# Designing a minibinder against a lactonase family protein

The target is a lactonase family protein, possibly a single domain of it.

Target sequence: MAVSPDGRFVWTATRGEDVLSVFAVEGEGKELTPLTTVPCGGRWPRAITESDGVLYVANERSGDVTWFALDPGTGVPRRAGSVPVTAASCVAVG

Starting binder sequence: SLHFAVTIDDDAPYRLVKRDGRVYVANDDEGDREMPSILAAIDYLADLVADAEREGRRVTVEFRFN

Backbone model:
């Protein structure tokens, strides 16, 4: 799970379905409202991390990292690129 | 912070570097190349991987958050 720096959005990844889900944080932080779902760009998203307006996804079974530019107003991720990696099992927090 | 480095064969690695609010692709042989954004820098590194793989060269990718 990743949370936007301003606390307005939450992103999750679902293995098997291989999608990213976007939620708006509402109800003074008490509720998550589902907004949209997009493909994660790979298979078996093991980890996701947000940094500097970019969402990175480590995809274990496809052996790559995919990344997405995040819309600052809507939180919607747009596919921006990928790179194959030998050990894409960890997009660890810093 | 993101650690992203690409090594082709036994050449000096290309590395993502953030310094003084600026973004570079650093390489000890070619020098540092200032990039207009993080996305431009990681695209540059990803293109190096794609080009090297297309040429049949050995590629090592390091990608992690500290």

All structures and changes in binding described here are computed predictions, and none has been checked by measurement.

## Helix 1 and the binder's C-terminal end

Would dropping the variant with E to Q at position 53 mean missing a better binder?

Result: No, it is predicted to bind about the same. In the binder's helix 1, E53 only grazes target P84, and Q53 only grazes target P84 and A87. The charge seems to matter little at this fringe, and the starting design stays.

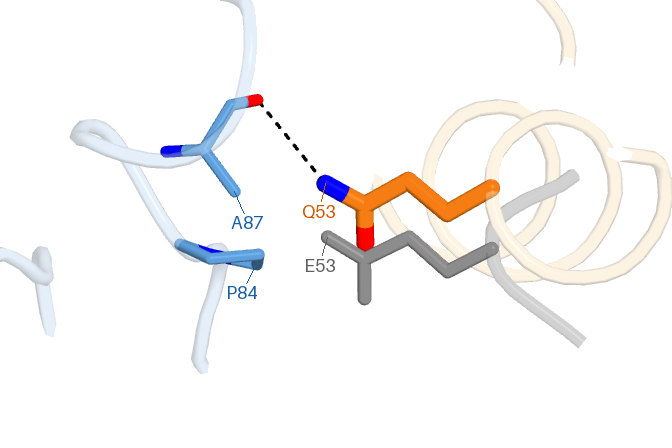
E to Q at position 53, with the old side chain in gray, the new one in orange and target P84 and A87 in blue. Only one of the repeated predictions is pictured each time, with dashes for its possible hydrogen bonds; only those that persist from model to model count as bonds in the text.

Following I to F at position 42 and N to A at position 66, how does the binder compare with the best design so far?

Result: It is predicted to bind far worse. Binder I42, in helix 1, rests against target Y56 and W67, while the terminal N66 just brushes target V93. The variant cannot be placed reliably on the target. A rigid phenyl ring may crowd the two aromatics, but the mutations' effects cannot be separated.

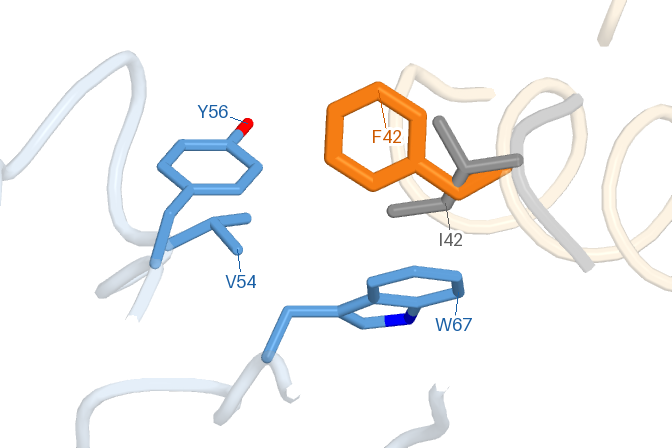
I to F at position 42, with target V54, Y56 and W67.

Would a variant with D to W at position 43 and R to F at position 64 bind better or worse than the best design so far?

Result: Far worse, by prediction. Binder D43, in helix 1, lightly touches target W67 and A80, and R64, in strand 5, has no consistent partner. Both mutations replace charged residues with bulky aromatics, but without a dependable model of the complex the cause remains open.

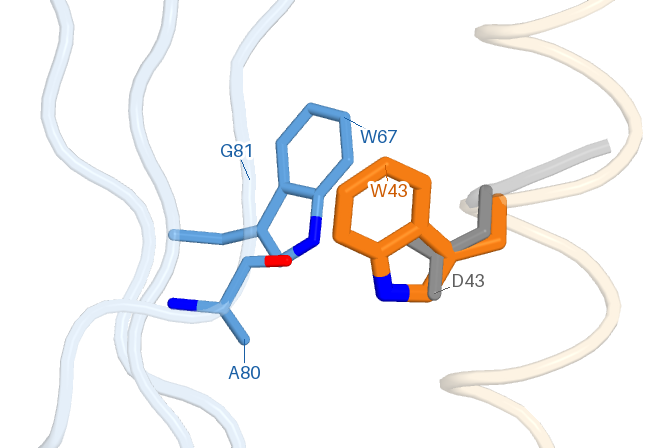
D to W at position 43, with target W67, A80 and G81.

## Helix 1 around target Y56

What does I to M at position 42 do to binding?

Result: It enhances predicted binding and is carried forward. Binder M42 lies against target Y56 and W67, just as isoleucine does. The partners alone do not explain the gain, though an unbranched, flexible side chain may settle more easily against the rings.

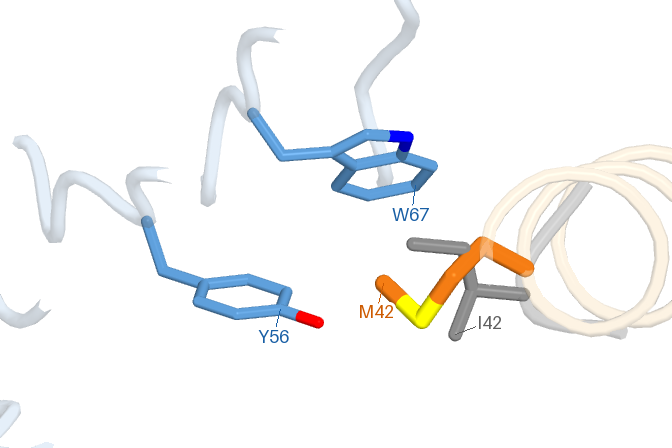
I to M at position 42, with target Y56 and W67.

Would leaving out I to Q at position 38 mean missing a better binder?

Result: Yes, it is predicted to bind better, and it is kept alongside M42. In helix 1, binder I38 hardly reaches target V54 and Y56, whereas Q38 nestles against target S51, D52 and Y56 and hydrogen-bonds to each. An amide can both donate and accept hydrogen bonds, which probably suits this polar patch.

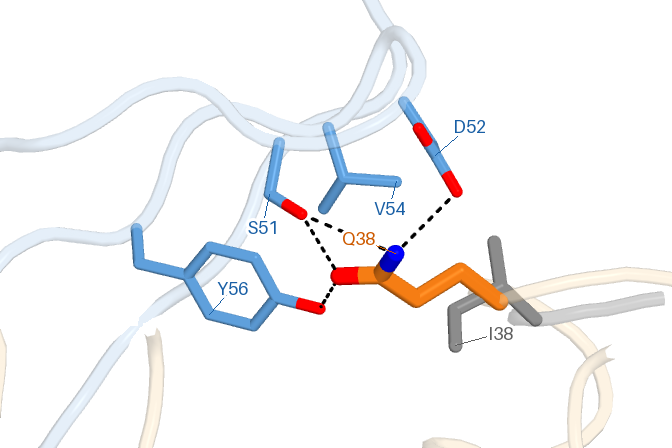
I to Q at position 38, with target S51, D52, V54 and Y56.

After M to R at position 42, how does the binder compare with the best design so far?

Result: Its computed binding is far worse. Binder M42 covers target Y56 and W67, while the arginine variant has no trustworthy bound arrangement. The likely cost is burying a long, charged side chain in a hydrophobic contact.

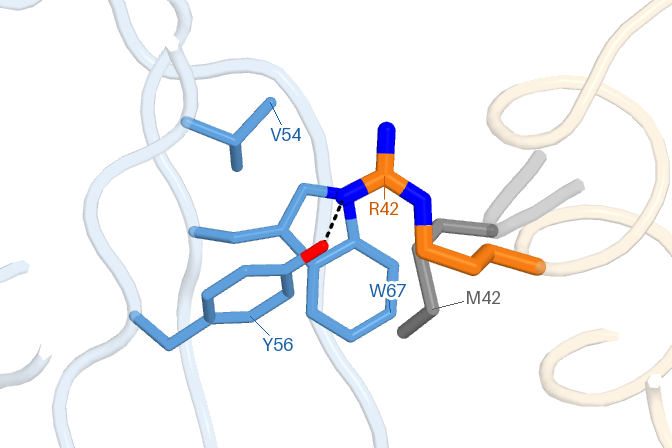
M to R at position 42, with target V54, Y56 and W67.

Would the variant with M to V at position 42 and V to P at position 59 bind the target better or worse than the best design so far?

Result: Better, in the prediction, and both mutations join Q38 in the best design so far. Binder V42 still meets target Y56 and W67, while P59 gives up valine's faint contact from strand 5 to target T86. Target W67 gains a contact with binder F4 and a hydrogen bond with binder D43. Binder Q38 trades its bond to target D52 for one to the backbone of S51. The smaller valine may let the helix reseat, but neither mutation can be credited alone.

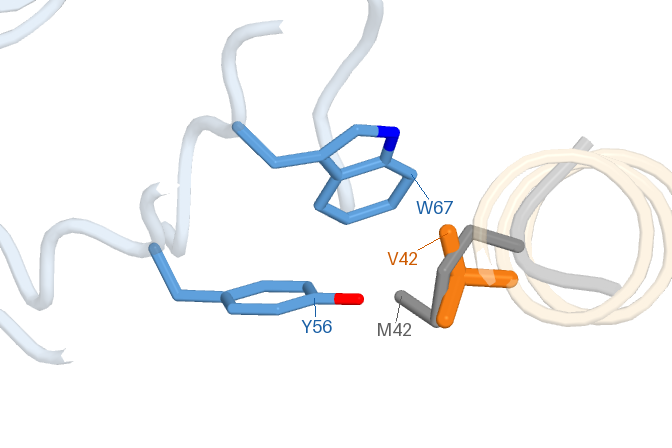
M to V at position 42, with target Y56 and W67.

## Strand 5 and the patch around target S51

What do R to M at position 64 and F to I at position 65 do to binding?

Result: They impair predicted binding. In strand 5, binder F65 sits against target A47, I48, T49, Y56 and A58, of which I65 retains only T49 and Y56. Binder M64 now touches target A92, and the strand gains backbone hydrogen bonds to target A92 and G94. These additions apparently fail to make up for the missing ring.

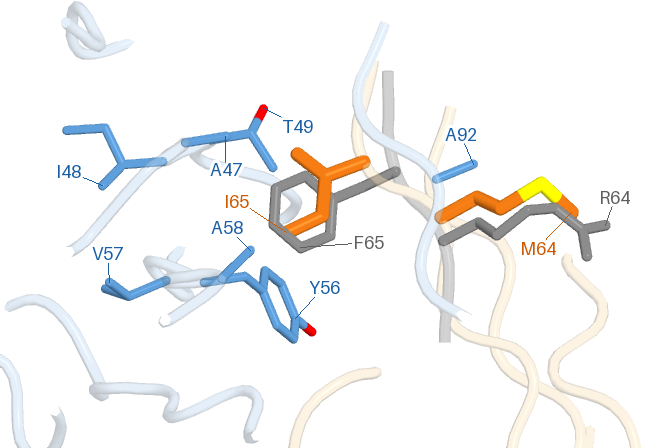
F to I at position 65 and R to M at position 64, with target residues including A47, T49, Y56 and A92.

Would discarding Q to M at position 38 mean missing a better binder?

Result: No, predicted binding declines. Binder M38 leans on target D52 and V54 but loses glutamine's hydrogen bonds to target S51 and Y56. The two side chains are similar in size, so the polar tip seems to be what counts.

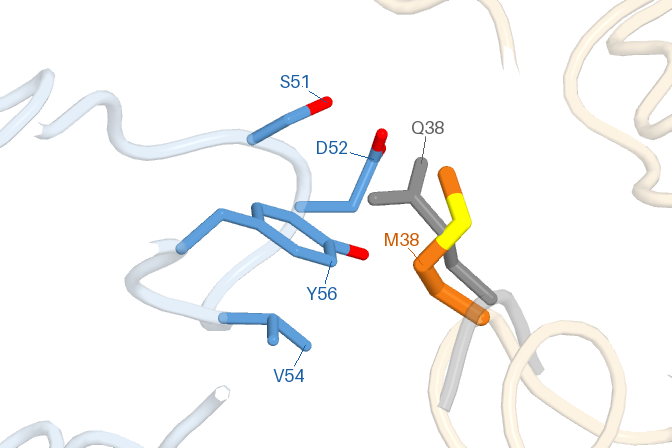
Q to M at position 38, with target S51, D52, V54 and Y56.

Following V to I at position 17 and Q to E at position 38, how does the binder compare with the best design so far?

Result: It is expected to bind comparably, and neither mutation is adopted. Binder position 17, in strand 2, makes no lasting target contact either way. Binder E38 keeps hydrogen bonds to target S51 and Y56, which may offset losing the bond to the S51 backbone and placing a negative charge near target D52.

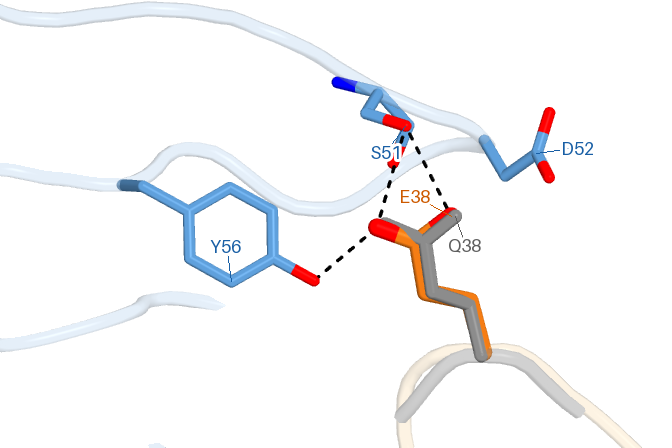
Q to E at position 38, with target S51, D52 and Y56.

Would a variant with D to S at position 43 and F to Q at position 63 bind better or worse than the best design so far?

Result: Far worse, as modelled. Binder F63, in strand 5, spans target Y56, V65, W67 and V83, and its backbone bonds to target S89. Q63 keeps only the V65 contact, and binder S43 loses aspartate's hydrogen bond to target W67. Removing a central hydrophobic ring is a plausible cause, although position 43 may share the blame.

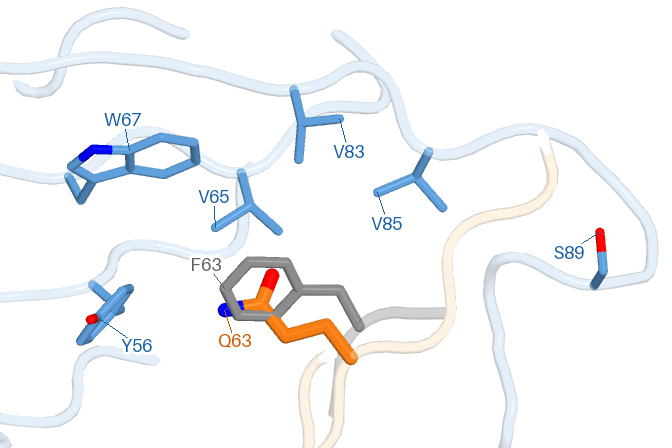
F to Q at position 63, with target residues including Y56, V65, W67 and V83.

What does Q to I at position 38 do to binding?

Result: It greatly impairs predicted binding. Back at its starting identity, binder residue 38 merely skims target D52, V54 and Y56, and its hydrogen bonds disappear. Binder D43 and F63 also lose their hold on target W67, suggesting that a polar anchor here helps seat the wider interface.

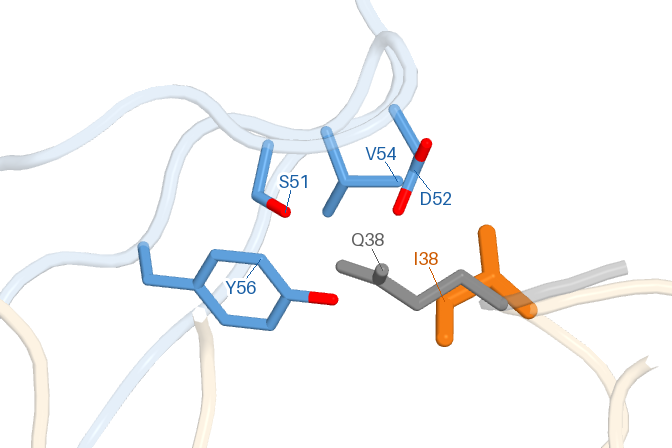
Q to I at position 38, with target S51, D52, V54 and Y56.

## Side chains facing the target's strands

Would dropping F to T at position 65 mean missing a better binder?

Result: No, binding is predicted to weaken. Of the ring's partners, binder T65 reaches only target T49, and binder F63 slips off target W67 and V83. With no second mutation involved, this points to a need for a large hydrophobic side chain here.

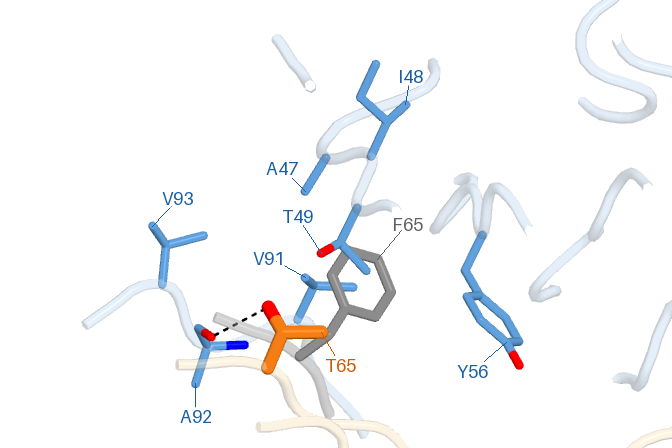
F to T at position 65, with target residues including A47, I48, T49 and Y56.

After A to I at position 46, how does the binder compare with the best design so far?

Result: It is predicted to bind far worse. Binder A46, in helix 1, fits against target W67. I46 also reaches target V83, but binder F4 and V49 lose contact with that residue, and binder D43 loses its bond to W67. The extra bulk probably wedges apart a close fit.

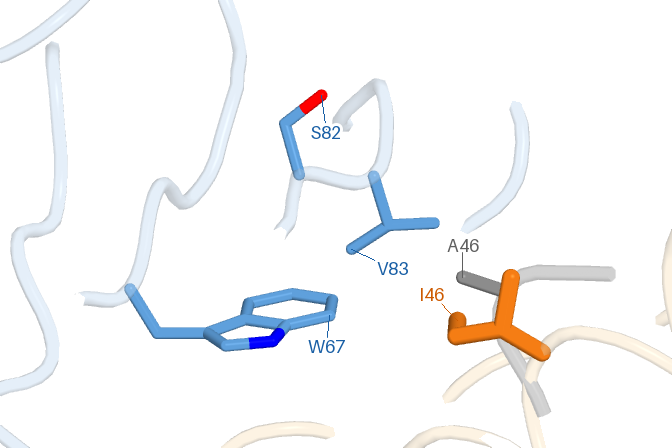
A to I at position 46, with target W67, S82 and V83.

Would the variant with K to R at position 18 and F to L at position 65 bind the target better or worse than the best design so far?

Result: Worse, according to the prediction. Binder K18, in strand 2, forms a salt bridge with target D52, which R18 exchanges for a hydrogen bond to target S51. Binder L65 holds target T49 and Y56 but misses A47, I48 and A58. Either loss could contribute.

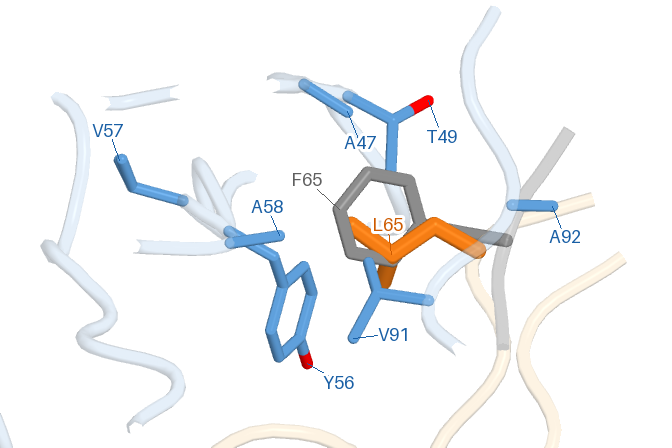
F to L at position 65, with target residues including A47, T49, Y56 and A58.

What do E to Y at position 62 and F to Q at position 65 do to binding?

Result: They sharply impair computed binding. Binder position 62, in strand 5, stays peripheral, brushing target S89 before and C90 after. Binder Q65 retains only target T49, and binder D43 and F63 let go of target W67. This fits the other replacements of F65, though the tyrosine may add to the damage.

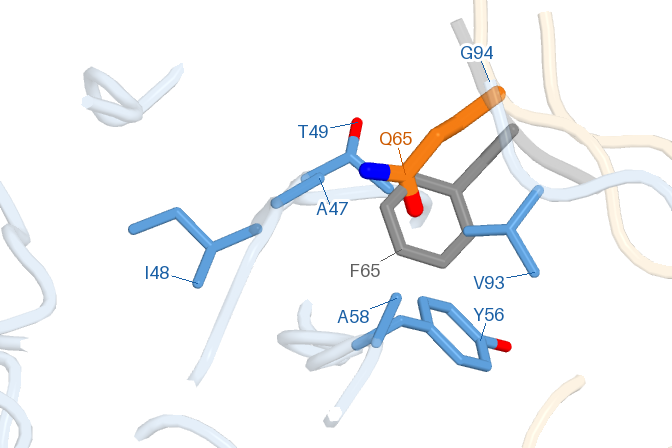
F to Q at position 65, with target residues including A47, I48, T49, Y56 and A58.

Would setting aside V to F at position 61 mean missing a better binder?

Result: No, modelled binding declines. Binder V61, in strand 5, contacts target V83 and V85 and makes a backbone hydrogen bond to target S89. F61 adds target V65 but loses that bond, while binder D43 and F63 part from target W67. The larger ring appears to displace its neighbours.

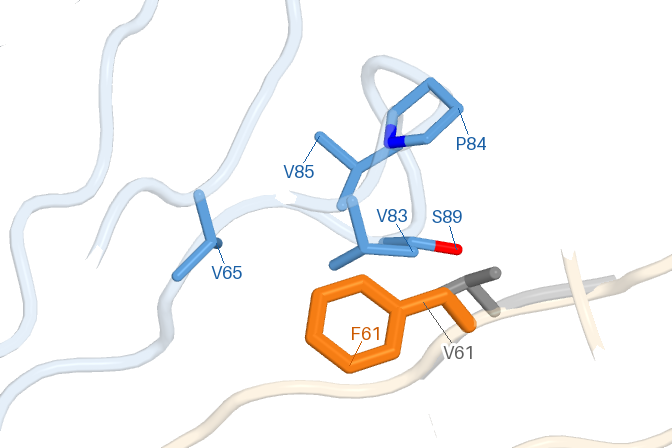
V to F at position 61, with target V65, V83, P84, V85 and S89.

## The whole interface

The best design overall carries I to Q at position 38, I to V at position 42 and V to P at position 59. It is predicted to bind far better than the starting design, and its interface is modelled with confidence.

Final binder sequence: SLHFAVTIDDDAPYRLVKRDGRVYVANDDEGDREMPSQLAAVDYLADLVADAEREGRRPTVEFRFN

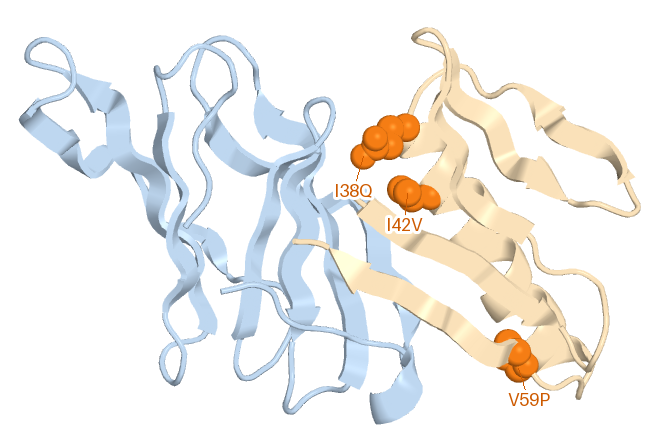
The final complex, with the target in pale blue, the binder in pale orange and the side chains that differ from the start as orange spheres.

The predictions favor a binder that covers the hydrophobic surface around target Y56, W67 and V83 with closely sized side chains. On strand 5, that means phenylalanine at positions 63 and 65 and a compact valine at 61. On helix 1, it means a small alanine at 46 and a nonaromatic hydrophobic residue at 42, best seen as valine paired with P59.

At the polar edge, they favor glutamine or glutamate at binder position 38, hydrogen-bonded to target S51 and Y56. The best design also keeps binder K18 paired with target D52 and binder D43 bonded to target W67, though neither position is varied alone.

The changes they disfavor are a hydrophobic residue at 38, arginine and perhaps phenylalanine at 42, added bulk at 46 or 61, and removal of the rings on strand 5. A new contact appears to be of little help when it comes at the expense of the fit around target W67.